Scientist: The starting design is an antibody Fv against the molybdopterin synthase sulfur carrier subunit from Verrucomicrobiota, with residues numbered sequentially along each chain.

Target: MQITILYFAQLAELAGKTEEQRHVDSSSVEQLYHSLKEDYTFPHSFDAIQVAINHELTPEGRPLQDGDTLTFLPPMTGG

Starting Fv: VH: QVQLKESGPGLVAPSQSLSITCTVSGFSLTSAHVNWVRQPPGKGLEWLGMINLKGNTSYNSALKSRLSISKDNSKSQVFLKMNSLHTDDTARYYCARTEIIAADYWGQGTTLTVSS VL: DIQMTQSPASLSASVGETVTITCRASGNIRNVVAWYQQKQGKSPQLLVYYMATLADGVPSRFSGSGSGTQYSLKINSLQPEDFGSYYCQHSYRTPYTFGGGTKLEIK

Folding the sequences together gives this model.
Amino acid sequence: MQITILYFAQLAELAGKTEEQRHVDSSSVEQLYHSLKEDYTFPHSFDAIQVAINHELTPEGRPLQDGDTLTFLPPMTGG
Amino acid sequence: QVQLKESGPGLVAPSQSLSITCTVSGFSLTSAHVNWVRQPPGKGLEWLGMINLKGNTSYNSALKSRLSISKDNSKSQVFLKMNSLHTDDTARYYCARTEIIAADYWGQGTTLTVSS
Amino acid sequence: DIQMTQSPASLSASVGETVTITCRASGNIRNVVAWYQQKQGKSPQLLVYYMATLADGVPSRFSGSGSGTQYSLKINSLQPEDFGSYYCQHSYRTPYTFGGGTKLEIK
């Protein structure tokens, strides 16, 4: 399936881009995040980030569907 | 440059239906979602609903039986319909773009008066 | 549904003072809160999102803070142009409810 990924704040800096398209074989958001974390050296575990699907935060999660736009939001670090 | 502009009937009788059009420019309706928000005179902001980039909708729980949001991506237009109007629906109606989690661009709003 | 309880409903302060406006969510919103300023007769404008991120062009005298269910907007060194109404909103789960608003009047 084809997924659009949007990177926010620190994650955009680490990825060196704000947007990316990927073909994925698994519908697991967590598996996709682990792959991206490995590729770009993201410091956060999956349970520390927030996931938005099609511009809506999806706290309960769901399987990815073809054409989904996926956004990962890093945790806010206190100042 | 991102702009949103609401256009509506201004004055409508009770029990009739409202139709407001939000015309957008400077972004694609396939890349962001649009919220509808209203503000009765002298009162606060009330979220009405939204349509996401895929065309899925969500609505204010108290109003959802009377609300319908749709869009035409090719015309860059988002539509708000509200049925069974009553005088409490008198308000300024805004459309606003949300790219991720906050409404970063707002239209100027359009006033609806519901009066006999 | 998650409700936002905003306080105070109105506030008077002098130029140069520091003010704090608070919002309490009826459930955890994991910092997914935004703050808007609305000047009389104008559309709302985004000030802060994702708890503490300033929108483009917003002066650094504005700051957001909080966690869990408790969030605040702070305005340091209040300026005459800061008078108007302020609203919090969460966007954690639909419906994306607003707080009741705070009218800030400059003495």

How does it sit?

Colleague: VH meets the target loop containing Asn54, His55 and Glu56, and its CDR-H3 reaches target Phe8 and Leu73. VL lies over target Gln50, Leu57, Leu73 and Met76 and forms a salt bridge with Glu60. None of these binders has been made or assayed, so all structures and outcomes are predictions.

Scientist: What about VH Glu99Thr and Ile101Val with VL Tyr50Val? Glu99 has a backbone hydrogen bond with target His55, and Ile101 rests on Leu73. Tyr50 hydrogen-bonds to target Gln50 and the Pro74 backbone while covering Leu73 and Met76.

Colleague: That design ranks far lower, with no reliable pose. All three side chains shrink, which may leave the interface underfilled, but no one swap can be blamed.

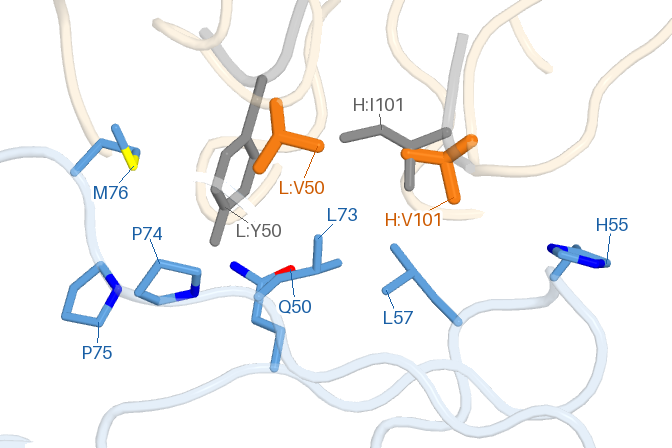
VL Tyr50Val and VH Ile101Val near target Gln50, Leu73 and Met76, with old side chains gray, new ones orange and target residues blue. In every panel, a dashed line is a polar contact in that particular model; the description keeps to bonds found in a majority of the models.

Scientist: Suppose VL Tyr50Lys comes with VL Val32Asp and VH Ser31Leu. Val32 touches target Leu57, and Ser31 has a backbone hydrogen bond with His55.

Colleague: It is predicted to bind far worse, and its placement is uncertain. Putting charges against the target's leucines is plausibly costly, since charged groups prefer water.

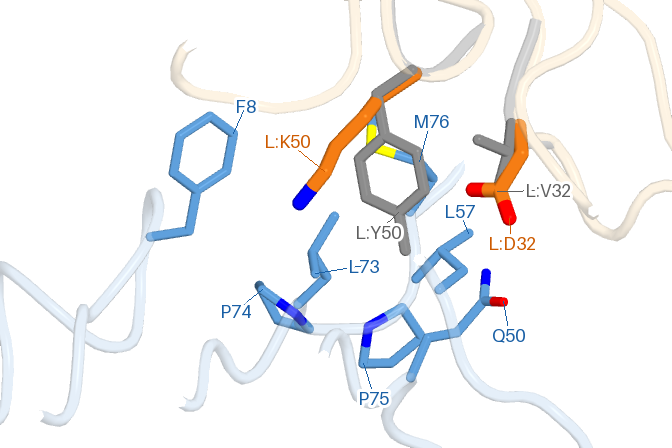
VL Tyr50Lys and Val32Asp, laid onto the baseline pose, near target Gln50, Leu57 and Leu73.

Scientist: And Thr57Pro in CDR-H2 of VH, where threonine makes no lasting contact?

Colleague: It ranks about level, so the baseline stays. Proline also stays off the target. The hydrogen bonds from VH Ser31 to target His55 and VH Lys54 to the Gly67 backbone disappear, apparently at little cost.

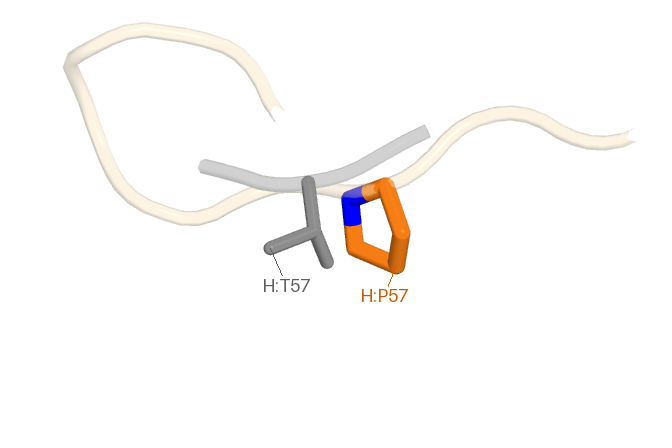
VH Thr57Pro, with no target residue close enough to draw.

Scientist: What does VH Ile101Pro do, at the CDR-H3 contact with target Leu73?

Colleague: It is predicted to diminish binding sharply, and no dependable pose emerges. Proline restricts the backbone and lacks an amide hydrogen, so it may distort the loop.

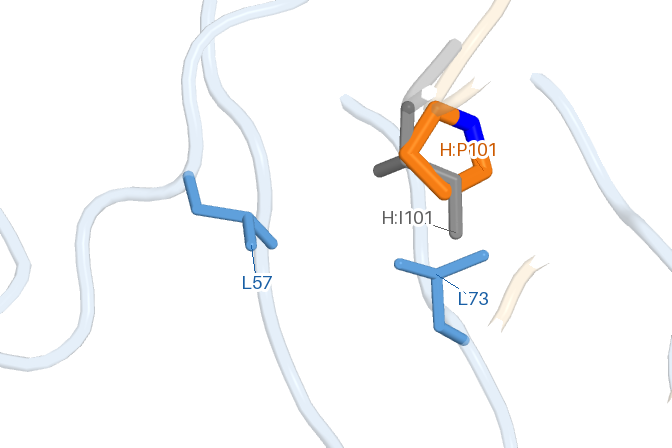
VH Ile101Pro beside target Leu57 and Leu73.

Scientist: Take VH Glu99Asn, at the His55 contact, with VL Asn31Val and Ala52Trp. Both VL residues only graze target Met76.

Colleague: The design comes out far behind in the prediction, without a settled pose. Tryptophan might be too bulky there, though the swaps can't be separated.

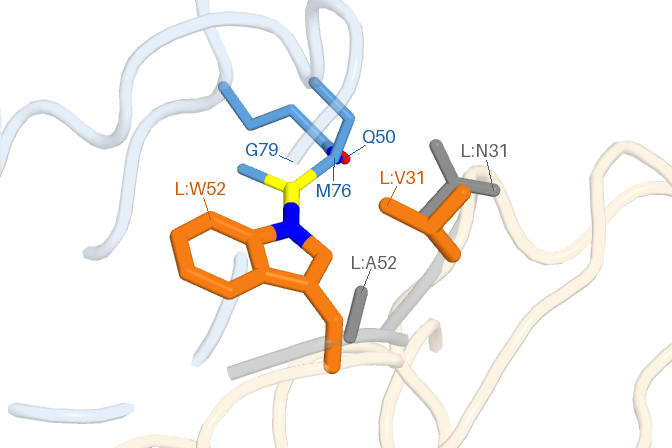
VL Ala52Trp and Asn31Val near target Gln50, Met76 and Gly79.

Scientist: How about VL Tyr50Asn alone, replacing the CDR-L2 ring that meets target Gln50, Leu73, Pro74 and Met76?

Colleague: It is much less likely to bind, by the model, and has no trustworthy pose. Asparagine can hydrogen-bond but probably lacks tyrosine's reach and broad nonpolar face. Losing that ring could also account for the designs carrying valine or lysine here.

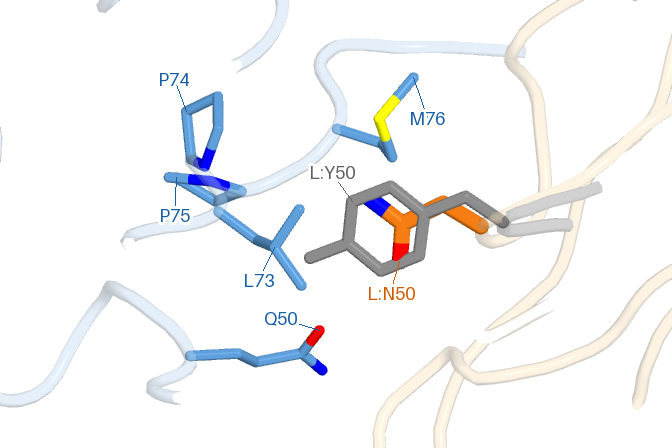
VL Tyr50Asn with target Gln50, Leu73, Pro74 and Met76.

Scientist: Consider VH Leu53Ile with VL Arg30Tyr and Tyr49Lys. Leu53 leans on target Asn54 and His55, Arg30 lies against Gln50 with a backbone hydrogen bond, and framework Tyr49 touches Phe8.

Colleague: This ranks far lower, and the model can't place it firmly. Losing the aromatic partner of target Phe8 may matter, but so may either other swap.

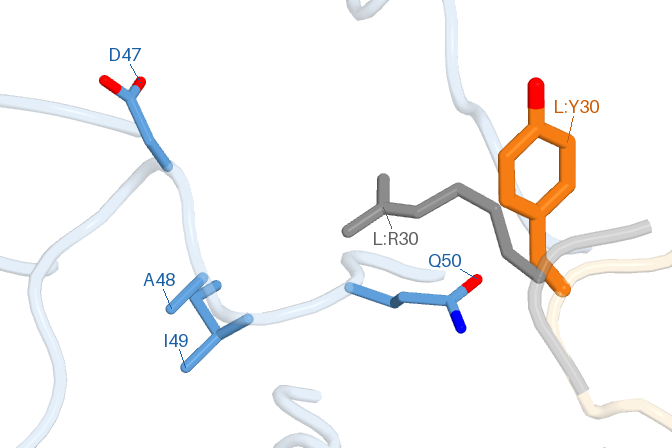
VL Arg30Tyr near target Asp47, Ala48, Ile49 and Gln50.

Scientist: What of VH His33Asn with VL Met51Ala and Thr53Val? His33 sits against target His55, Met51 rests on Met76, and Thr53 just brushes Met76.

Colleague: It is predicted to bind far better and becomes the baseline. VH Asn33 hydrogen-bonds to the target Asn54 backbone, and VL Val53 takes over Met76 from position 51. A small polar group against backbone and a nonpolar one against methionine both make sense, though the credit is shared.

Contacts shift elsewhere too. VH Lys54 trades target Gly67 for a salt bridge with Asp68, the His55 backbone hydrogen bond passes from VH Glu99 to Ile100, and VH Ile101 leaves Leu73.

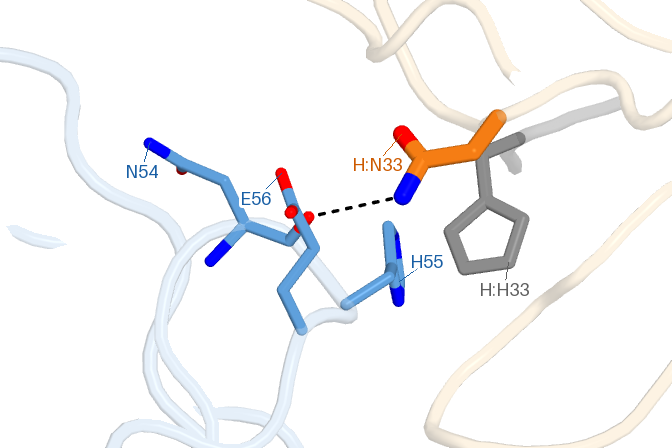
VH His33Asn beside target Asn54, His55 and Glu56.

Scientist: From there, what about VH Leu53Tyr? The leucine now rests on target Asn54.

Colleague: It falls far behind in the prediction. Tyrosine keeps that contact and adds a hydrogen bond to Asn54, but the design loses the salt bridges to target Asp68 and Glu60 and the VH Ser31 bond to His55. The larger ring may shift the whole Fv.

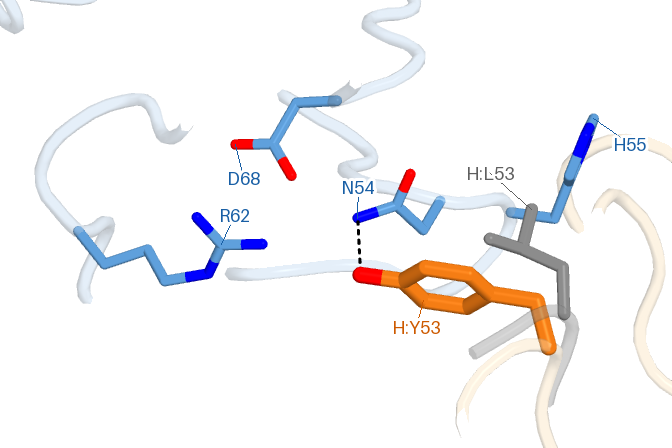
VH Leu53Tyr with target Asn54, His55, Arg62 and Asp68.

Scientist: And VH Glu99Tyr, now that the glutamate hardly reaches target His55?

Colleague: That is predicted to boost binding, and it joins the baseline. Tyrosine lies against target Leu6 and His55, and VH Ile101 regains Leu73. The ring probably fills space that glutamate used poorly and that the earlier threonine and asparagine would be too short to fill.

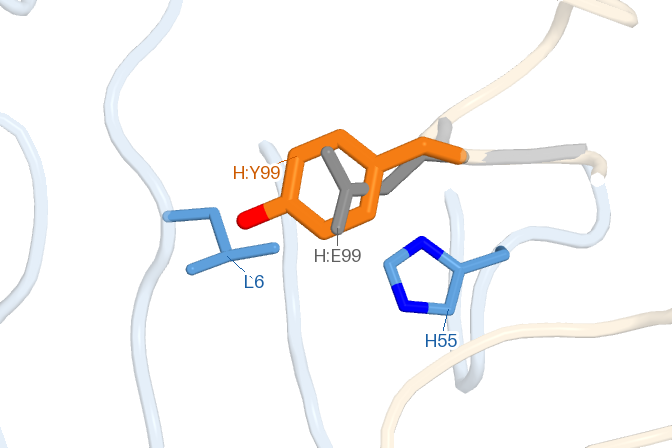
VH Glu99Tyr beside target Leu6 and His55.

Scientist: Suppose we combine VH Ser31Gly and Lys54Arg with VL Arg93Val. Ser31 has its backbone bond with target His55, Lys54 pairs with Asp68 near the like-charged Arg62, and Arg93 pairs with Glu60.

Colleague: Predicted binding is about unchanged, so none is kept. Glycine retains the backbone bond. VH Arg54 keeps Asp68 and adds a hydrogen bond to the target Asp66 backbone, still near Arg62, while valine gives up Glu60. These effects may be small or may cancel.

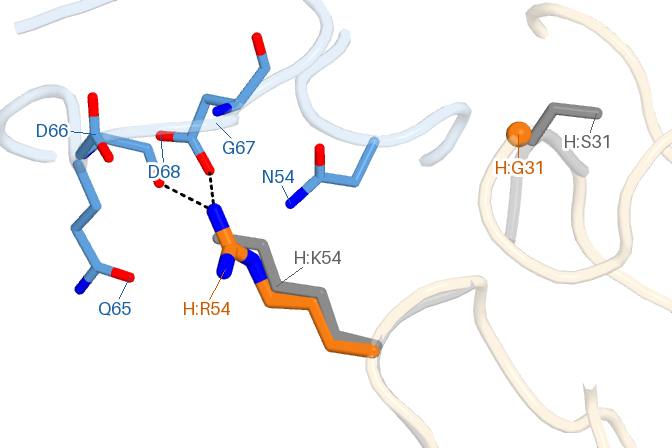
VH Lys54Arg and Ser31Gly with target Asn54, Asp66 and Asp68.

Scientist: What about VH Ala102Arg and Ala103Met with VL Ser91Thr? Neither alanine has a stable target contact, and the serine only skims target Leu57.

Colleague: The design ranks higher, and all three enter the baseline. Their own contacts don't explain it, being essentially unchanged. However, VH Ile100 gains target Leu6, and VH Lys54 settles against Asp68 and hydrogen-bonds to the Asp66 backbone. The swaps may act indirectly by adjusting the loops.

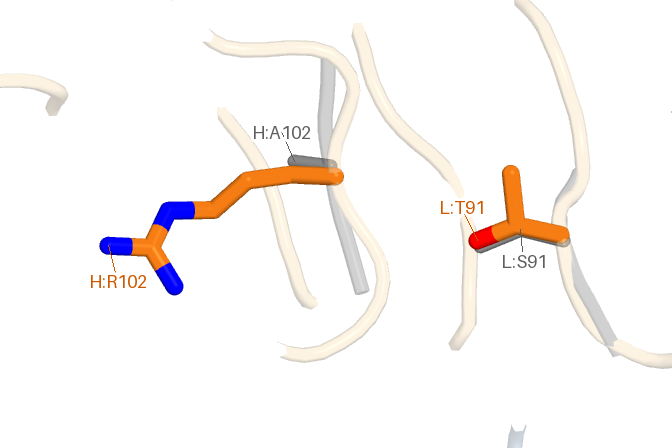
VL Ser91Thr and VH Ala102Arg, with no target residue near enough to show.

Scientist: Take VH Lys54Arg with VL Arg93Tyr and Tyr96Lys. Lys54 holds target Asp66 and Asp68, Arg93 bridges to Glu60, and Tyr96 scarcely meets Glu56.

Colleague: It comes out even in the prediction, and the baseline stands. VH Arg54 keeps both partners and is no longer close to target Arg62. VL Tyr93 touches Pro59 instead of Glu60. VL Lys96 forms a salt bridge with Glu56 while VH Asn52 loses its hydrogen bond there, so one polar contact may simply replace another.

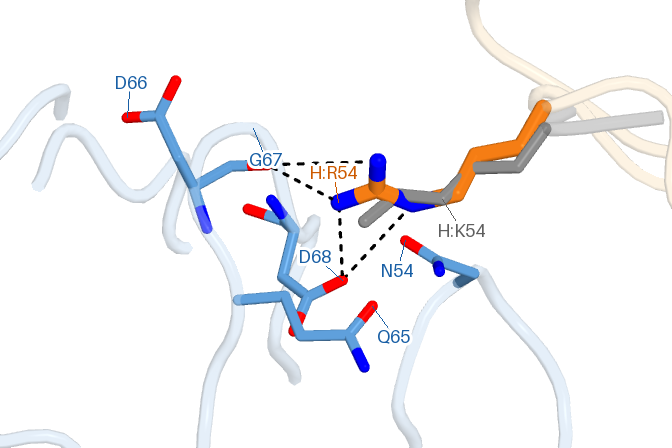
VH Lys54Arg near target Asn54, Asp66 and Asp68.

Scientist: How does VH Ile101Tyr fare? Isoleucine now touches target Leu57 and Leu73 and shares a backbone-to-backbone hydrogen bond with His55.

Colleague: It is far less likely to bind, by the model. Tyrosine still touches both leucines, but the His55 bond goes, as does the hydrogen bond from VL Tyr50 to the target Leu73 backbone. A rigid ring probably crowds this spot.

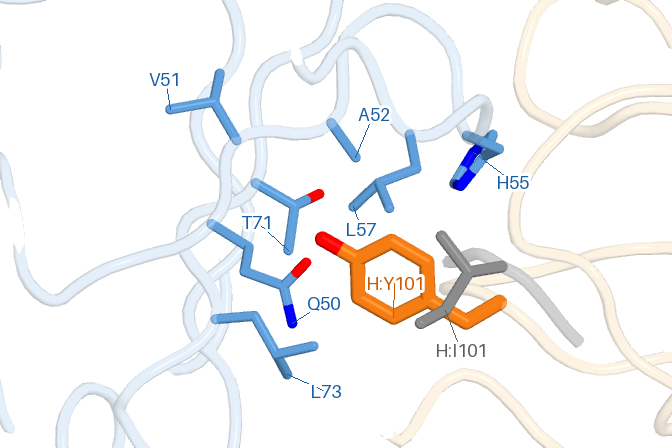
VH Ile101Tyr among target Gln50, His55, Leu57 and Leu73.

Scientist: And VH Ile101Met at that site, with VL Val53Ile at the Met76 contact and VL Arg93Ser at the Glu60 bridge?

Colleague: The ranking barely moves, so the baseline stays. Methionine touches target Glu56, Leu57 and Leu73. It also lacks the His55 bond, which suggests tyrosine's problem is shape. VL Ile53 and VH Ile100 meet target Phe8, and VL Asn31 picks up Met76, while VL Ser93 and Tyr92 lose Glu60 and Pro59, respectively.

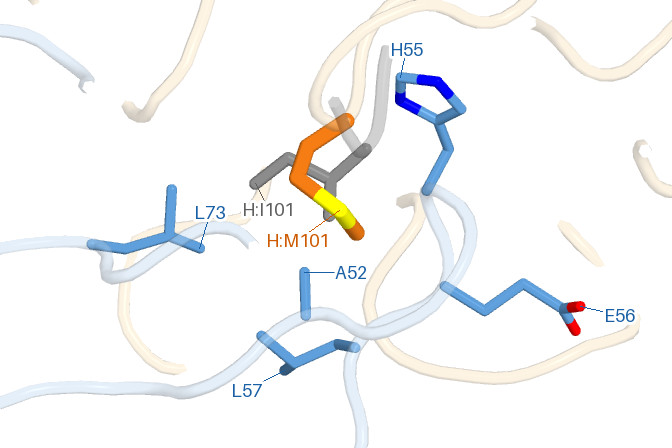
VH Ile101Met with target His55, Glu56, Leu57 and Leu73.

Scientist: What about VL Arg30Lys, where arginine lies against target Gln50 with a backbone hydrogen bond?

Colleague: It is predicted to bind about as well and isn't kept. Lysine preserves both contacts, presumably because it is similarly long and flexible.

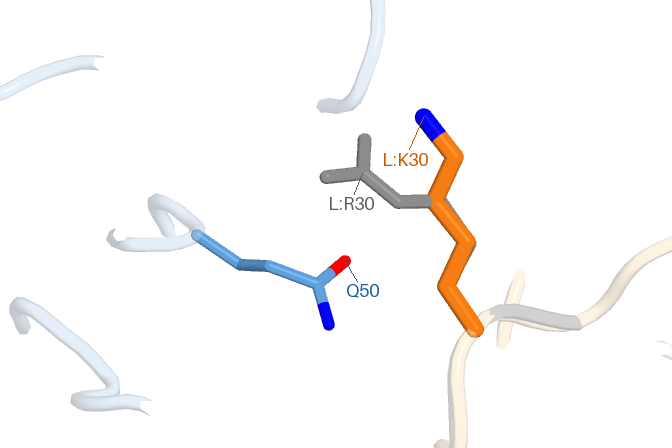
VL Arg30Lys beside target Gln50.

Scientist: And VH Ser31Asn, at the CDR-H1 backbone bond with target His55?

Colleague: It ranks about the same, leaving the baseline in place. The bond persists, as with glycine, so it seems to depend little on the side chain.

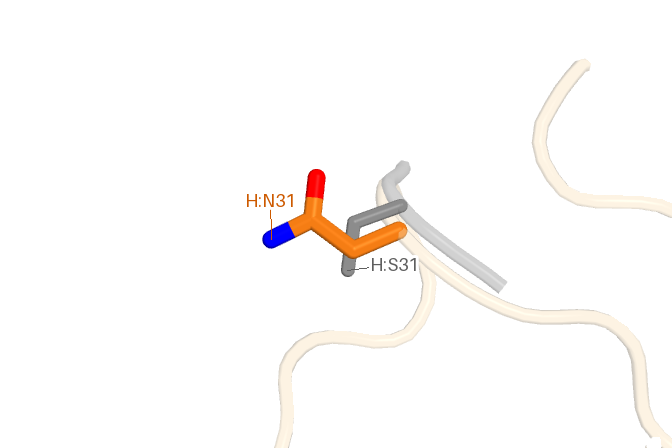
VH Ser31Asn, with no target residue within drawing range.

Scientist: Which design is best overall?

Colleague: The one carrying VH His33Asn, Glu99Tyr, Ala102Arg and Ala103Met with VL Met51Ala, Thr53Val and Ser91Thr. It ranks far higher than the start, and its interface is predicted with confidence.

Final Fv: VH: QVQLKESGPGLVAPSQSLSITCTVSGFSLTSANVNWVRQPPGKGLEWLGMINLKGNTSYNSALKSRLSISKDNSKSQVFLKMNSLHTDDTARYYCARTYIIRMDYWGQGTTLTVSS VL: DIQMTQSPASLSASVGETVTITCRASGNIRNVVAWYQQKQGKSPQLLVYYAAVLADGVPSRFSGSGSGTQYSLKINSLQPEDFGSYYCQHTYRTPYTFGGGTKLEIK

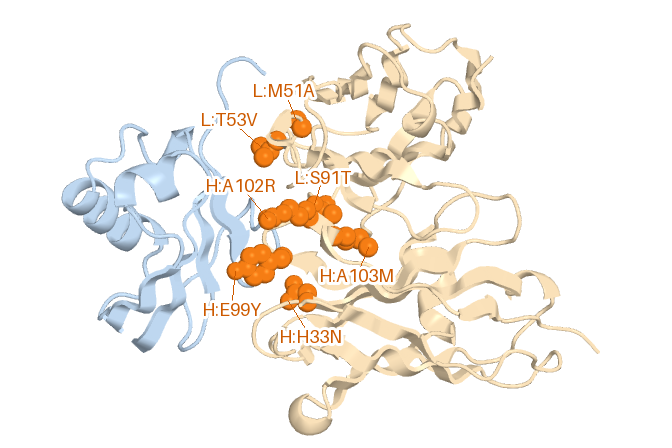
The final complex, with the target pale blue, the binder pale orange and side chains that differ from the start as orange spheres.

Scientist: So what does this target want from a binder?

Colleague: The predictions favor covering its nonpolar patch while hydrogen-bonding to nearby backbone. VL Tyr50 does both, spanning target Phe8, Leu73 and Met76 and bonding to Gln50 and the Leu73 and Pro74 backbone. VH 99 suits tyrosine against target Leu6 and His55, with VH Ile100 alongside. VH 101 suits isoleucine, or perhaps methionine, against target Leu57 and Leu73. VH Asn33 at the target Asn54 backbone and VL Val53 on Met76 are favored together with VL Ala51, and VH Arg102 and Met103 together with VL Thr91.

The edges look more forgiving. Lysine or arginine fits VH 54, facing target Asp68, and VL 30, facing Gln50, while VH 31 and VL 93 tolerate several residues. The predictions argue against removing the VL Tyr50 ring, putting proline or tyrosine at VH 101, or enlarging VH Leu53 to tyrosine, where a new hydrogen bond comes with the loss of contacts elsewhere.